Client: A loop tryptophan near the end of the chain stands out at this site. The target is a bacterial DUF427 domain-containing protein: MKAIIDGVVIAQANESDLVRIEGNWYFPPASVKAEYLTKSPTAYTCSWKGACQYYTLEVNGQSYQDRAFSYDDLIPGAVERVGTDFSRYVSFWKDVSVEE

The starting design is a 94-residue minibinder: DKELKEFLKNFGGNIKSIKVDGKTAEIIINKNFEPTNPMLQDIVTFVFPELTDSEVYKFADALLKAIENSDKKEEVTVTVGDYTIKVIFKDANQ

Predicted complex (target, then binder):
Amino acid sequence: MKAIIDGVVIAQANESDLVRIEGNWYFPPASVKAEYLTKSPTAYTCSWKGACQYYTLEVNGQSYQDRAFSYDDLIPGAVERVGTDFSRYVSFWKDVSVEE
Amino acid sequence: DKELKEFLKNFGGNIKSIKVDGKTAEIIINKNFEPTNPMLQDIVTFVFPELTDSEVYKFADALLKAIENSDKKEEVTVTVGDYTIKVIFKDANQ
């Protein structure tokens, strides 16, 4: 599985190492090329996962605001609901495609 | 009510109010608020908790596209199935 934006692979892992939550694929932290990610101050808290950390992607001289997100400090019950500890796993949306 | 007030705190002050009447919801947001897919999924789940994950994903995607294509001078209305969400845009200090 690859996360691709503007022709650049920014994350890659085997599907068995990913987690799927509410239709979104979540990549293990080690599988994400962190040089493309800059932490964003955008504030959002999920009622059952906890505080959402957004990242702006910087790729090929272009800035893609808040196209990545993670939950770094899961609140009680989140791991049990998903069946695995997905803390700090990174998911992507919009301009980022996730493909085999 | 208290449940709504707690939910609204999750969006950094960018959602001013939510009203739900049956299968219709009205949501007032700041004009400069750019809601993400996870935020919209959470909002749809809150206002219509009977929807499946697939229906929520589809509705959130439709909302995202409607908001992005709007000049935010007029309200935006999105209908998926029997469910309608109206989005009203206001300045941050209103």

How do they meet?

Consultant: That tryptophan, W93, lies against binder T36, N37 and L64. Binder F11, M39 and D42 meet target Y44. Nothing here is measured: structures and outcomes alike are computed predictions.

Client: Tell me what D53M in the binder does to affinity.

Consultant: It lowers predicted affinity sharply. D53, in helix 3, only grazes target E22, yet with methionine the binder cannot be placed reliably. So faint a contact doesn't explain the loss. The starting design remains the incumbent.

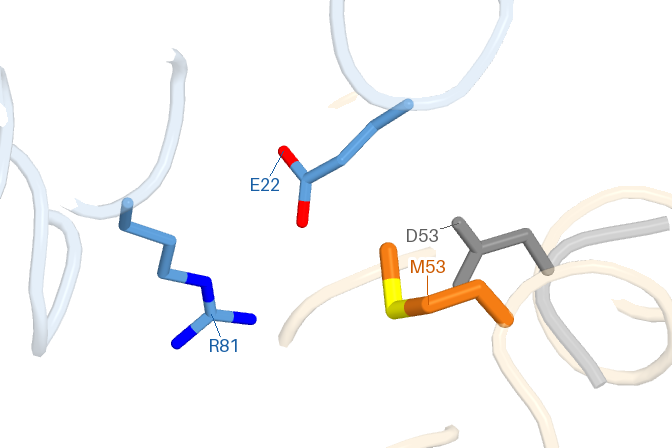
D53M beside target E22 and R81, with the old side chain gray, the new one orange and target residues blue. Only one of the repeated predictions is pictured each time, with dashes for its possible hydrogen bonds; a bond that most other predictions lack is treated as absent in the text.

Client: Does M39Q with Y57G undermine what the incumbent does well?

Consultant: No, it is predicted to build on it, and both substitutions carry forward. In helix 2, M39 rests on target Y44 and Y54, while glutamine keeps only Y44. In helix 3, glycine largely gives up the contact Y57 makes with target G23. Binder Q41 and D42 now approach target E22, and binder N10 leaves target T45. The binder may be reseating, but neither substitution can take the credit alone.

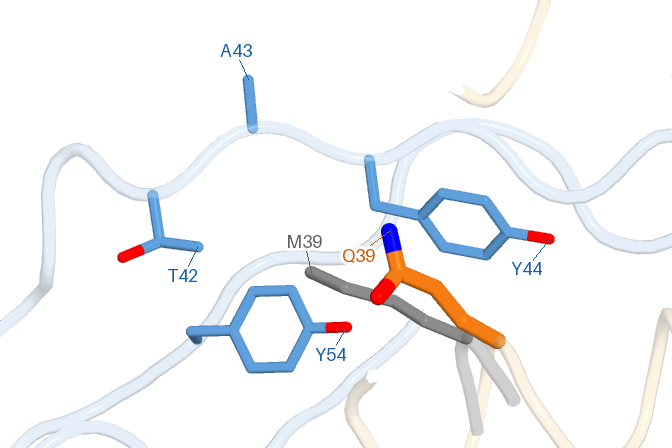
M39Q with target T42, A43, Y44 and Y54.

Client: Would E68D strengthen the binder's grip?

Consultant: Yes, modelled binding strengthens, and this candidate becomes the incumbent. Either acid at this helix 3 position forms a salt bridge with target K94. Aspartate is shorter and may lose less freedom on pairing, though the contacts don't distinguish them.

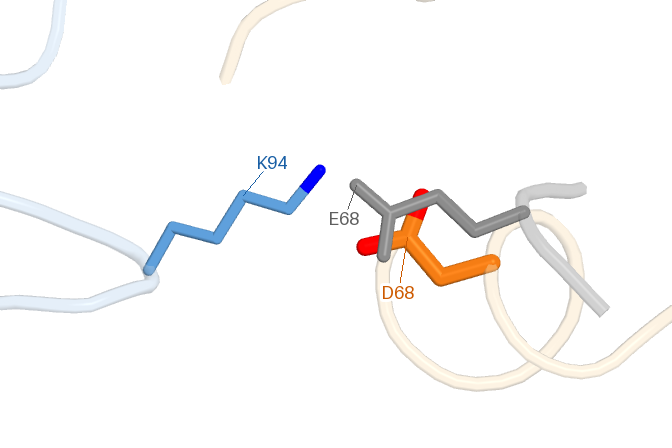
E68D with target K94.

Client: Would T36N outcompete the incumbent?

Consultant: No, it is expected to lose badly. Both residues at this binder loop position hydrogen-bond to target Y54 and lie against it and W93. Elsewhere, binder N10 loses target Y44 and T45, and binder D53 loses target I21. Threonine's shape may help set the binder's angle.

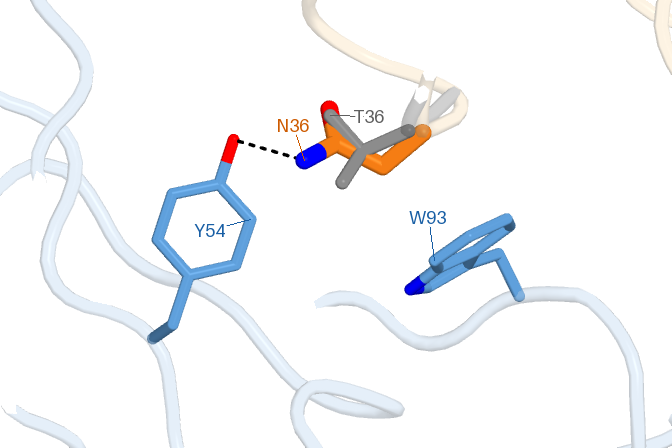
T36N with target Y54 and W93.

Client: Tell me whether N37W with D68E affects binding.

Consultant: It seems to: predicted binding weakens. In helix 2, tryptophan keeps asparagine's contact with target W93 but trades a hydrogen bond to target N24 for packing. D68E retains the salt bridge while reversing an earlier gain, so the tryptophan cannot be singled out.

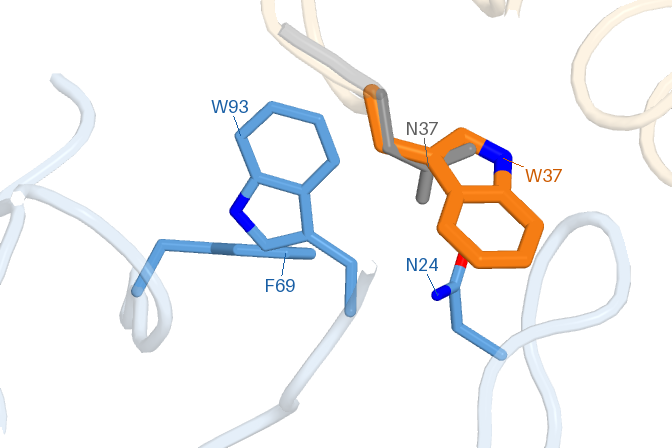
N37W with target N24, F69 and W93.

Client: Is N37M going to bind the target worse?

Consultant: No, better by prediction, so it joins the incumbent. Methionine also gives up the bond to target N24 and stays against W93, while binder P38 gains target Y44. A flexible, nonpolar chain plausibly suits the tryptophan ring better than an amide does.

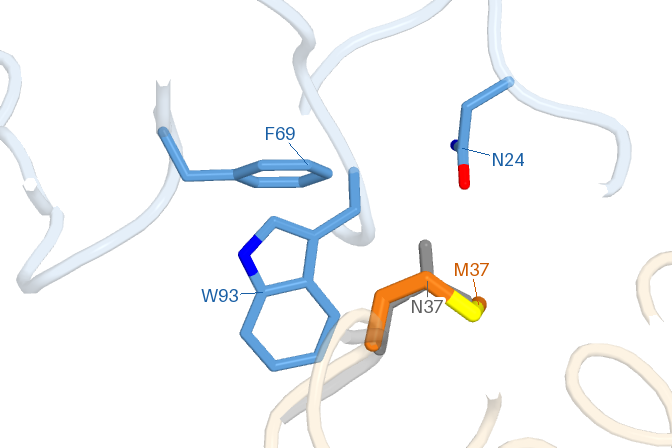
N37M with target N24, F69 and W93.

Client: Tell me what F11L does to affinity.

Consultant: It leaves computed affinity about unchanged, so F11 stays. Leucine reaches target Y44 from helix 1 just as phenylalanine does, suggesting that hydrophobic contact suffices without a ring.

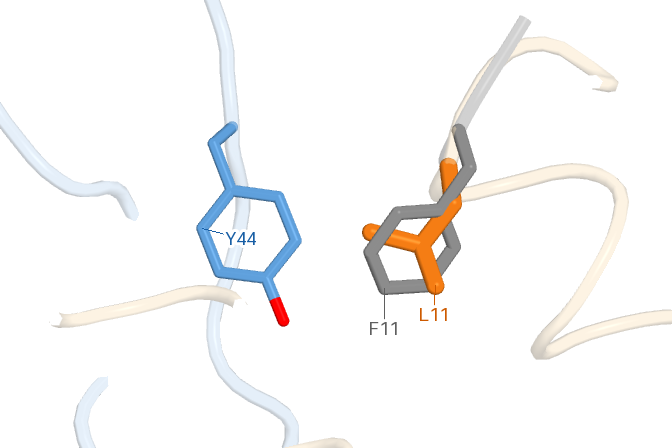
F11L with target Y44.

Client: Does T36I undermine the incumbent?

Consultant: Yes, predicted binding suffers severely. Isoleucine preserves threonine's branching and its packing against target Y54 and W93, but lacks the hydroxyl and loses the hydrogen bond to Y54. Binder P38 also loses that tyrosine. Since asparagine keeps the bond and still fares badly, the position probably needs shape and polarity together.

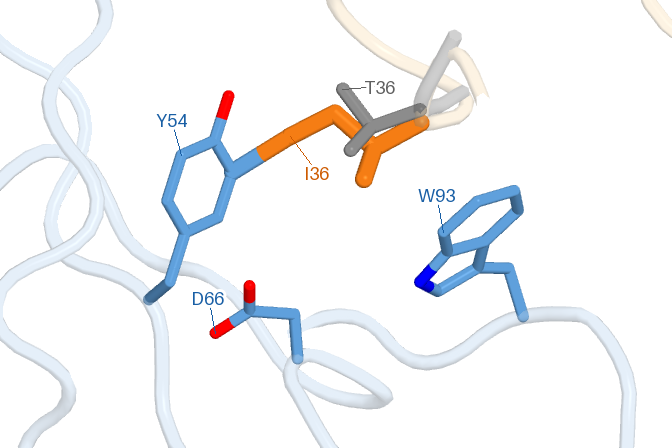
T36I with target Y54, D66 and W93.

Client: Would P38M strengthen the grip?

Consultant: No, the modelled grip is far weaker. P38, early in helix 2, nestles among target Y44, C52, Y54 and F69. With methionine, no dependable binding arrangement emerges. Proline's compact ring may both fit this aromatic cluster and steady the start of the helix.

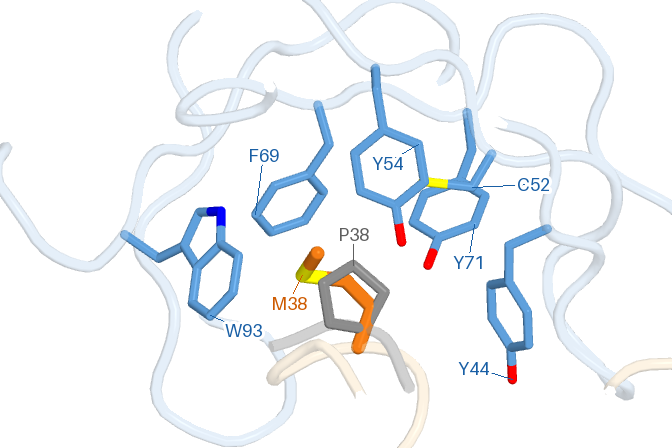
P38M with target Y44, C52, Y54, F69, Y71 and W93.

Client: Would P38F outcompete the incumbent?

Consultant: No, it is predicted to lose by a wide margin. The binder's placement again becomes uncertain, so there are no trustworthy contacts to compare with proline's. Aromatic neighbours need not welcome another aromatic ring, which may simply be too large.

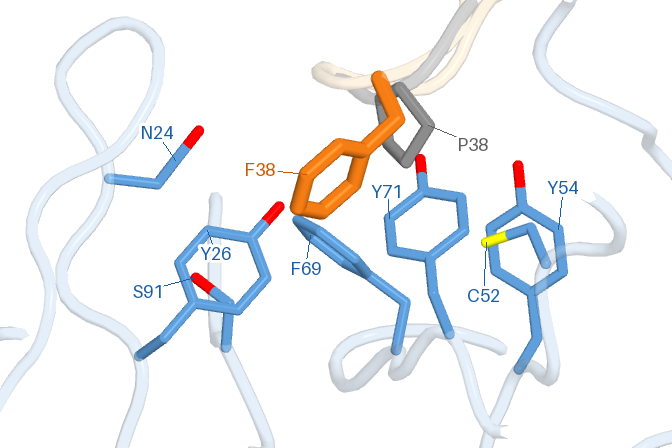
P38F laid onto the earlier design's pose, with target residues including C52, Y54, F69 and Y71.

Client: Tell me whether N10L with L64V affects binding.

Consultant: It doesn't appear to in the predictions, and neither is kept. In helix 1, N10 lies against target Y44 and hydrogen-bonds to the T45 backbone, whereas leucine only brushes them. In helix 3, V64 meets target W93 as L64 does, and binder M37 gains target F69. The substitutions could be individually harmless or offset each other.

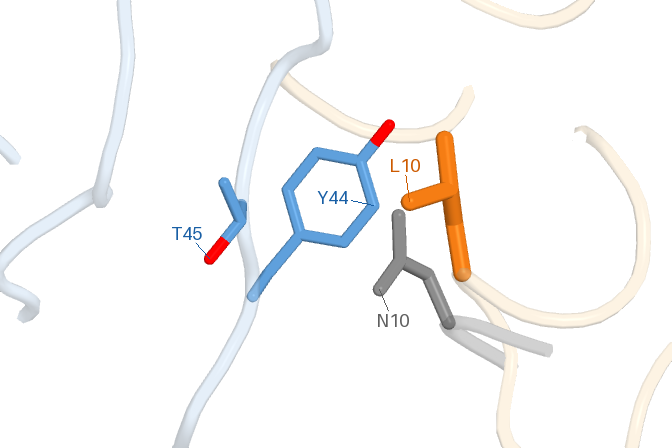
N10L with target Y44 and T45.

Client: Is Q39D going to bind worse?

Consultant: Yes, it is expected to. Glutamine leans on target Y44, while aspartate scarcely reaches Y44 or Y54. Methionine also makes the Y44 contact, so length probably matters, and a charge beside those rings may add a cost.

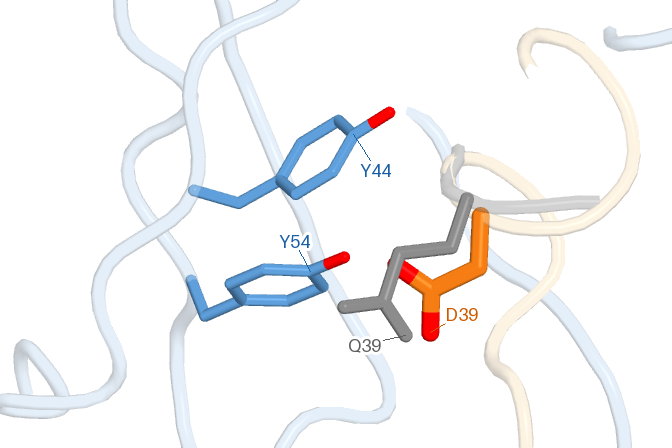
Q39D with target Y44 and Y54.

Client: What does D42F do to affinity?

Consultant: It greatly lowers predicted affinity. D42, in helix 2, hydrogen-bonds to target Y44 and touches C46. Phenylalanine lies against target Y44 and S47 without that bond, and binder F11 and D53 lose contacts too. The missing bond and added bulk apparently outweigh any relief from removing a negative charge near target E22.

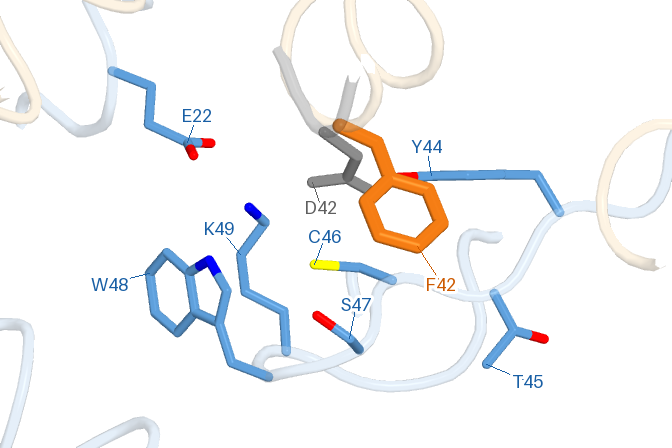
D42F with target residues including E22, Y44, C46 and S47.

Client: Does D53E with D68E undermine the incumbent?

Consultant: Yes, computed binding weakens. In the incumbent, D53 sits against target I21 and E22 and hydrogen-bonds to the E22 backbone. Glutamate keeps E22 but loses I21, and binder N10 loses its bond to target T45. E68 still pairs with target K94, but it is the less favored acid there, so the effect of D53E alone is unclear.

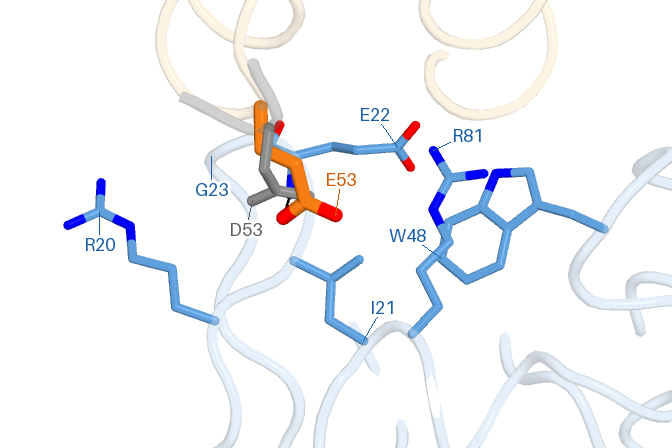
D53E with target R20, I21, E22, G23, W48 and R81.

Client: Would P38I with D68Y strengthen the grip?

Consultant: No, the predicted grip weakens drastically. Isoleucine touches the same target residues as proline. Tyrosine packs against target W93 and K94 but forfeits aspartate's salt bridge. Losing the charge pair, proline's rigidity or both could be responsible.

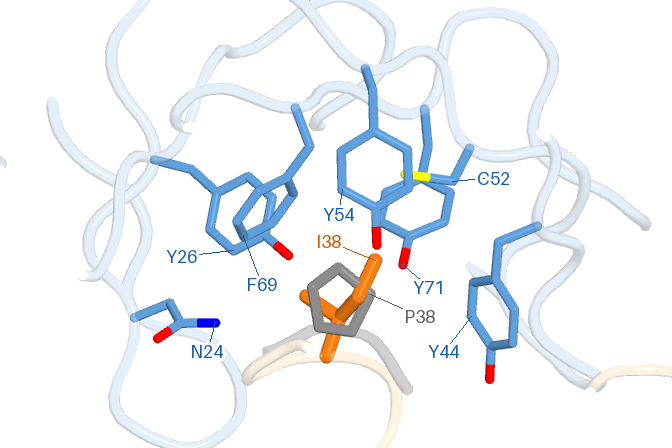
P38I with target residues including Y44, C52, Y54 and F69.

Client: Would F11R outcompete the incumbent?

Consultant: No, it is expected to fall far behind. Arginine makes only glancing contact with target Y44, which both phenylalanine and leucine cover, and binder N10 loses target Y44 and T45. This spot seems to prefer a nonpolar side chain.

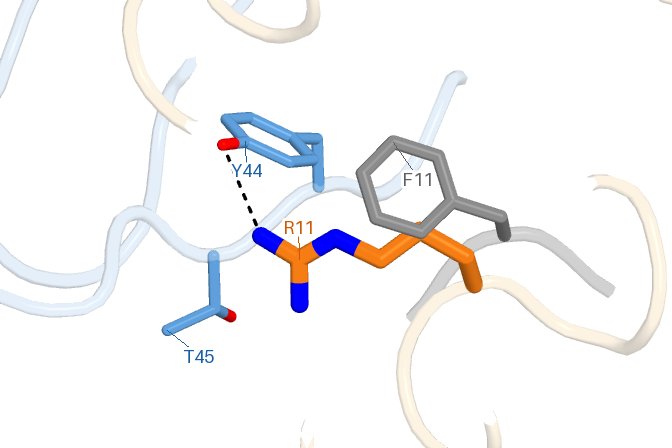
F11R with target Y44 and T45.

Client: Which candidate comes out best overall?

Consultant: The one carrying N37M, M39Q, Y57G and E68D. Its interface is modelled with confidence, and it is predicted to bind far better than the start: DKELKEFLKNFGGNIKSIKVDGKTAEIIINKNFEPTMPQLQDIVTFVFPELTDSEVGKFADALLKAIDNSDKKEEVTVTVGDYTIKVIFKDANQ

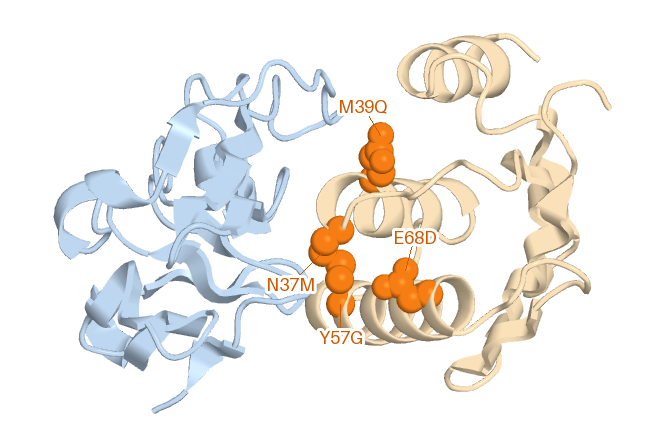
The final complex, with the target pale blue, the binder pale orange and side chains that differ from the start as orange spheres.

Client: What does this target want from a binder?

Consultant: The predictions favor a close fit to the target's aromatic Y44, Y54, F69 and W93. On the binder, that means a small, branched hydrogen-bonding residue at 36, namely threonine, then flexible, nonpolar methionine at 37 and compact proline at 38. Around target Y44, they favor phenylalanine or leucine at binder position 11, a hydrogen-bonding aspartate at 42, and glutamine at 39, whose gain comes paired with glycine at 57. Short acids complete the interface: binder D53 against target I21 and E22, and binder D68 opposite target K94.

They disfavor larger replacements for P38, asparagine or isoleucine at 36, arginine at 11, aspartate at 39, phenylalanine at 42 and methionine at 53.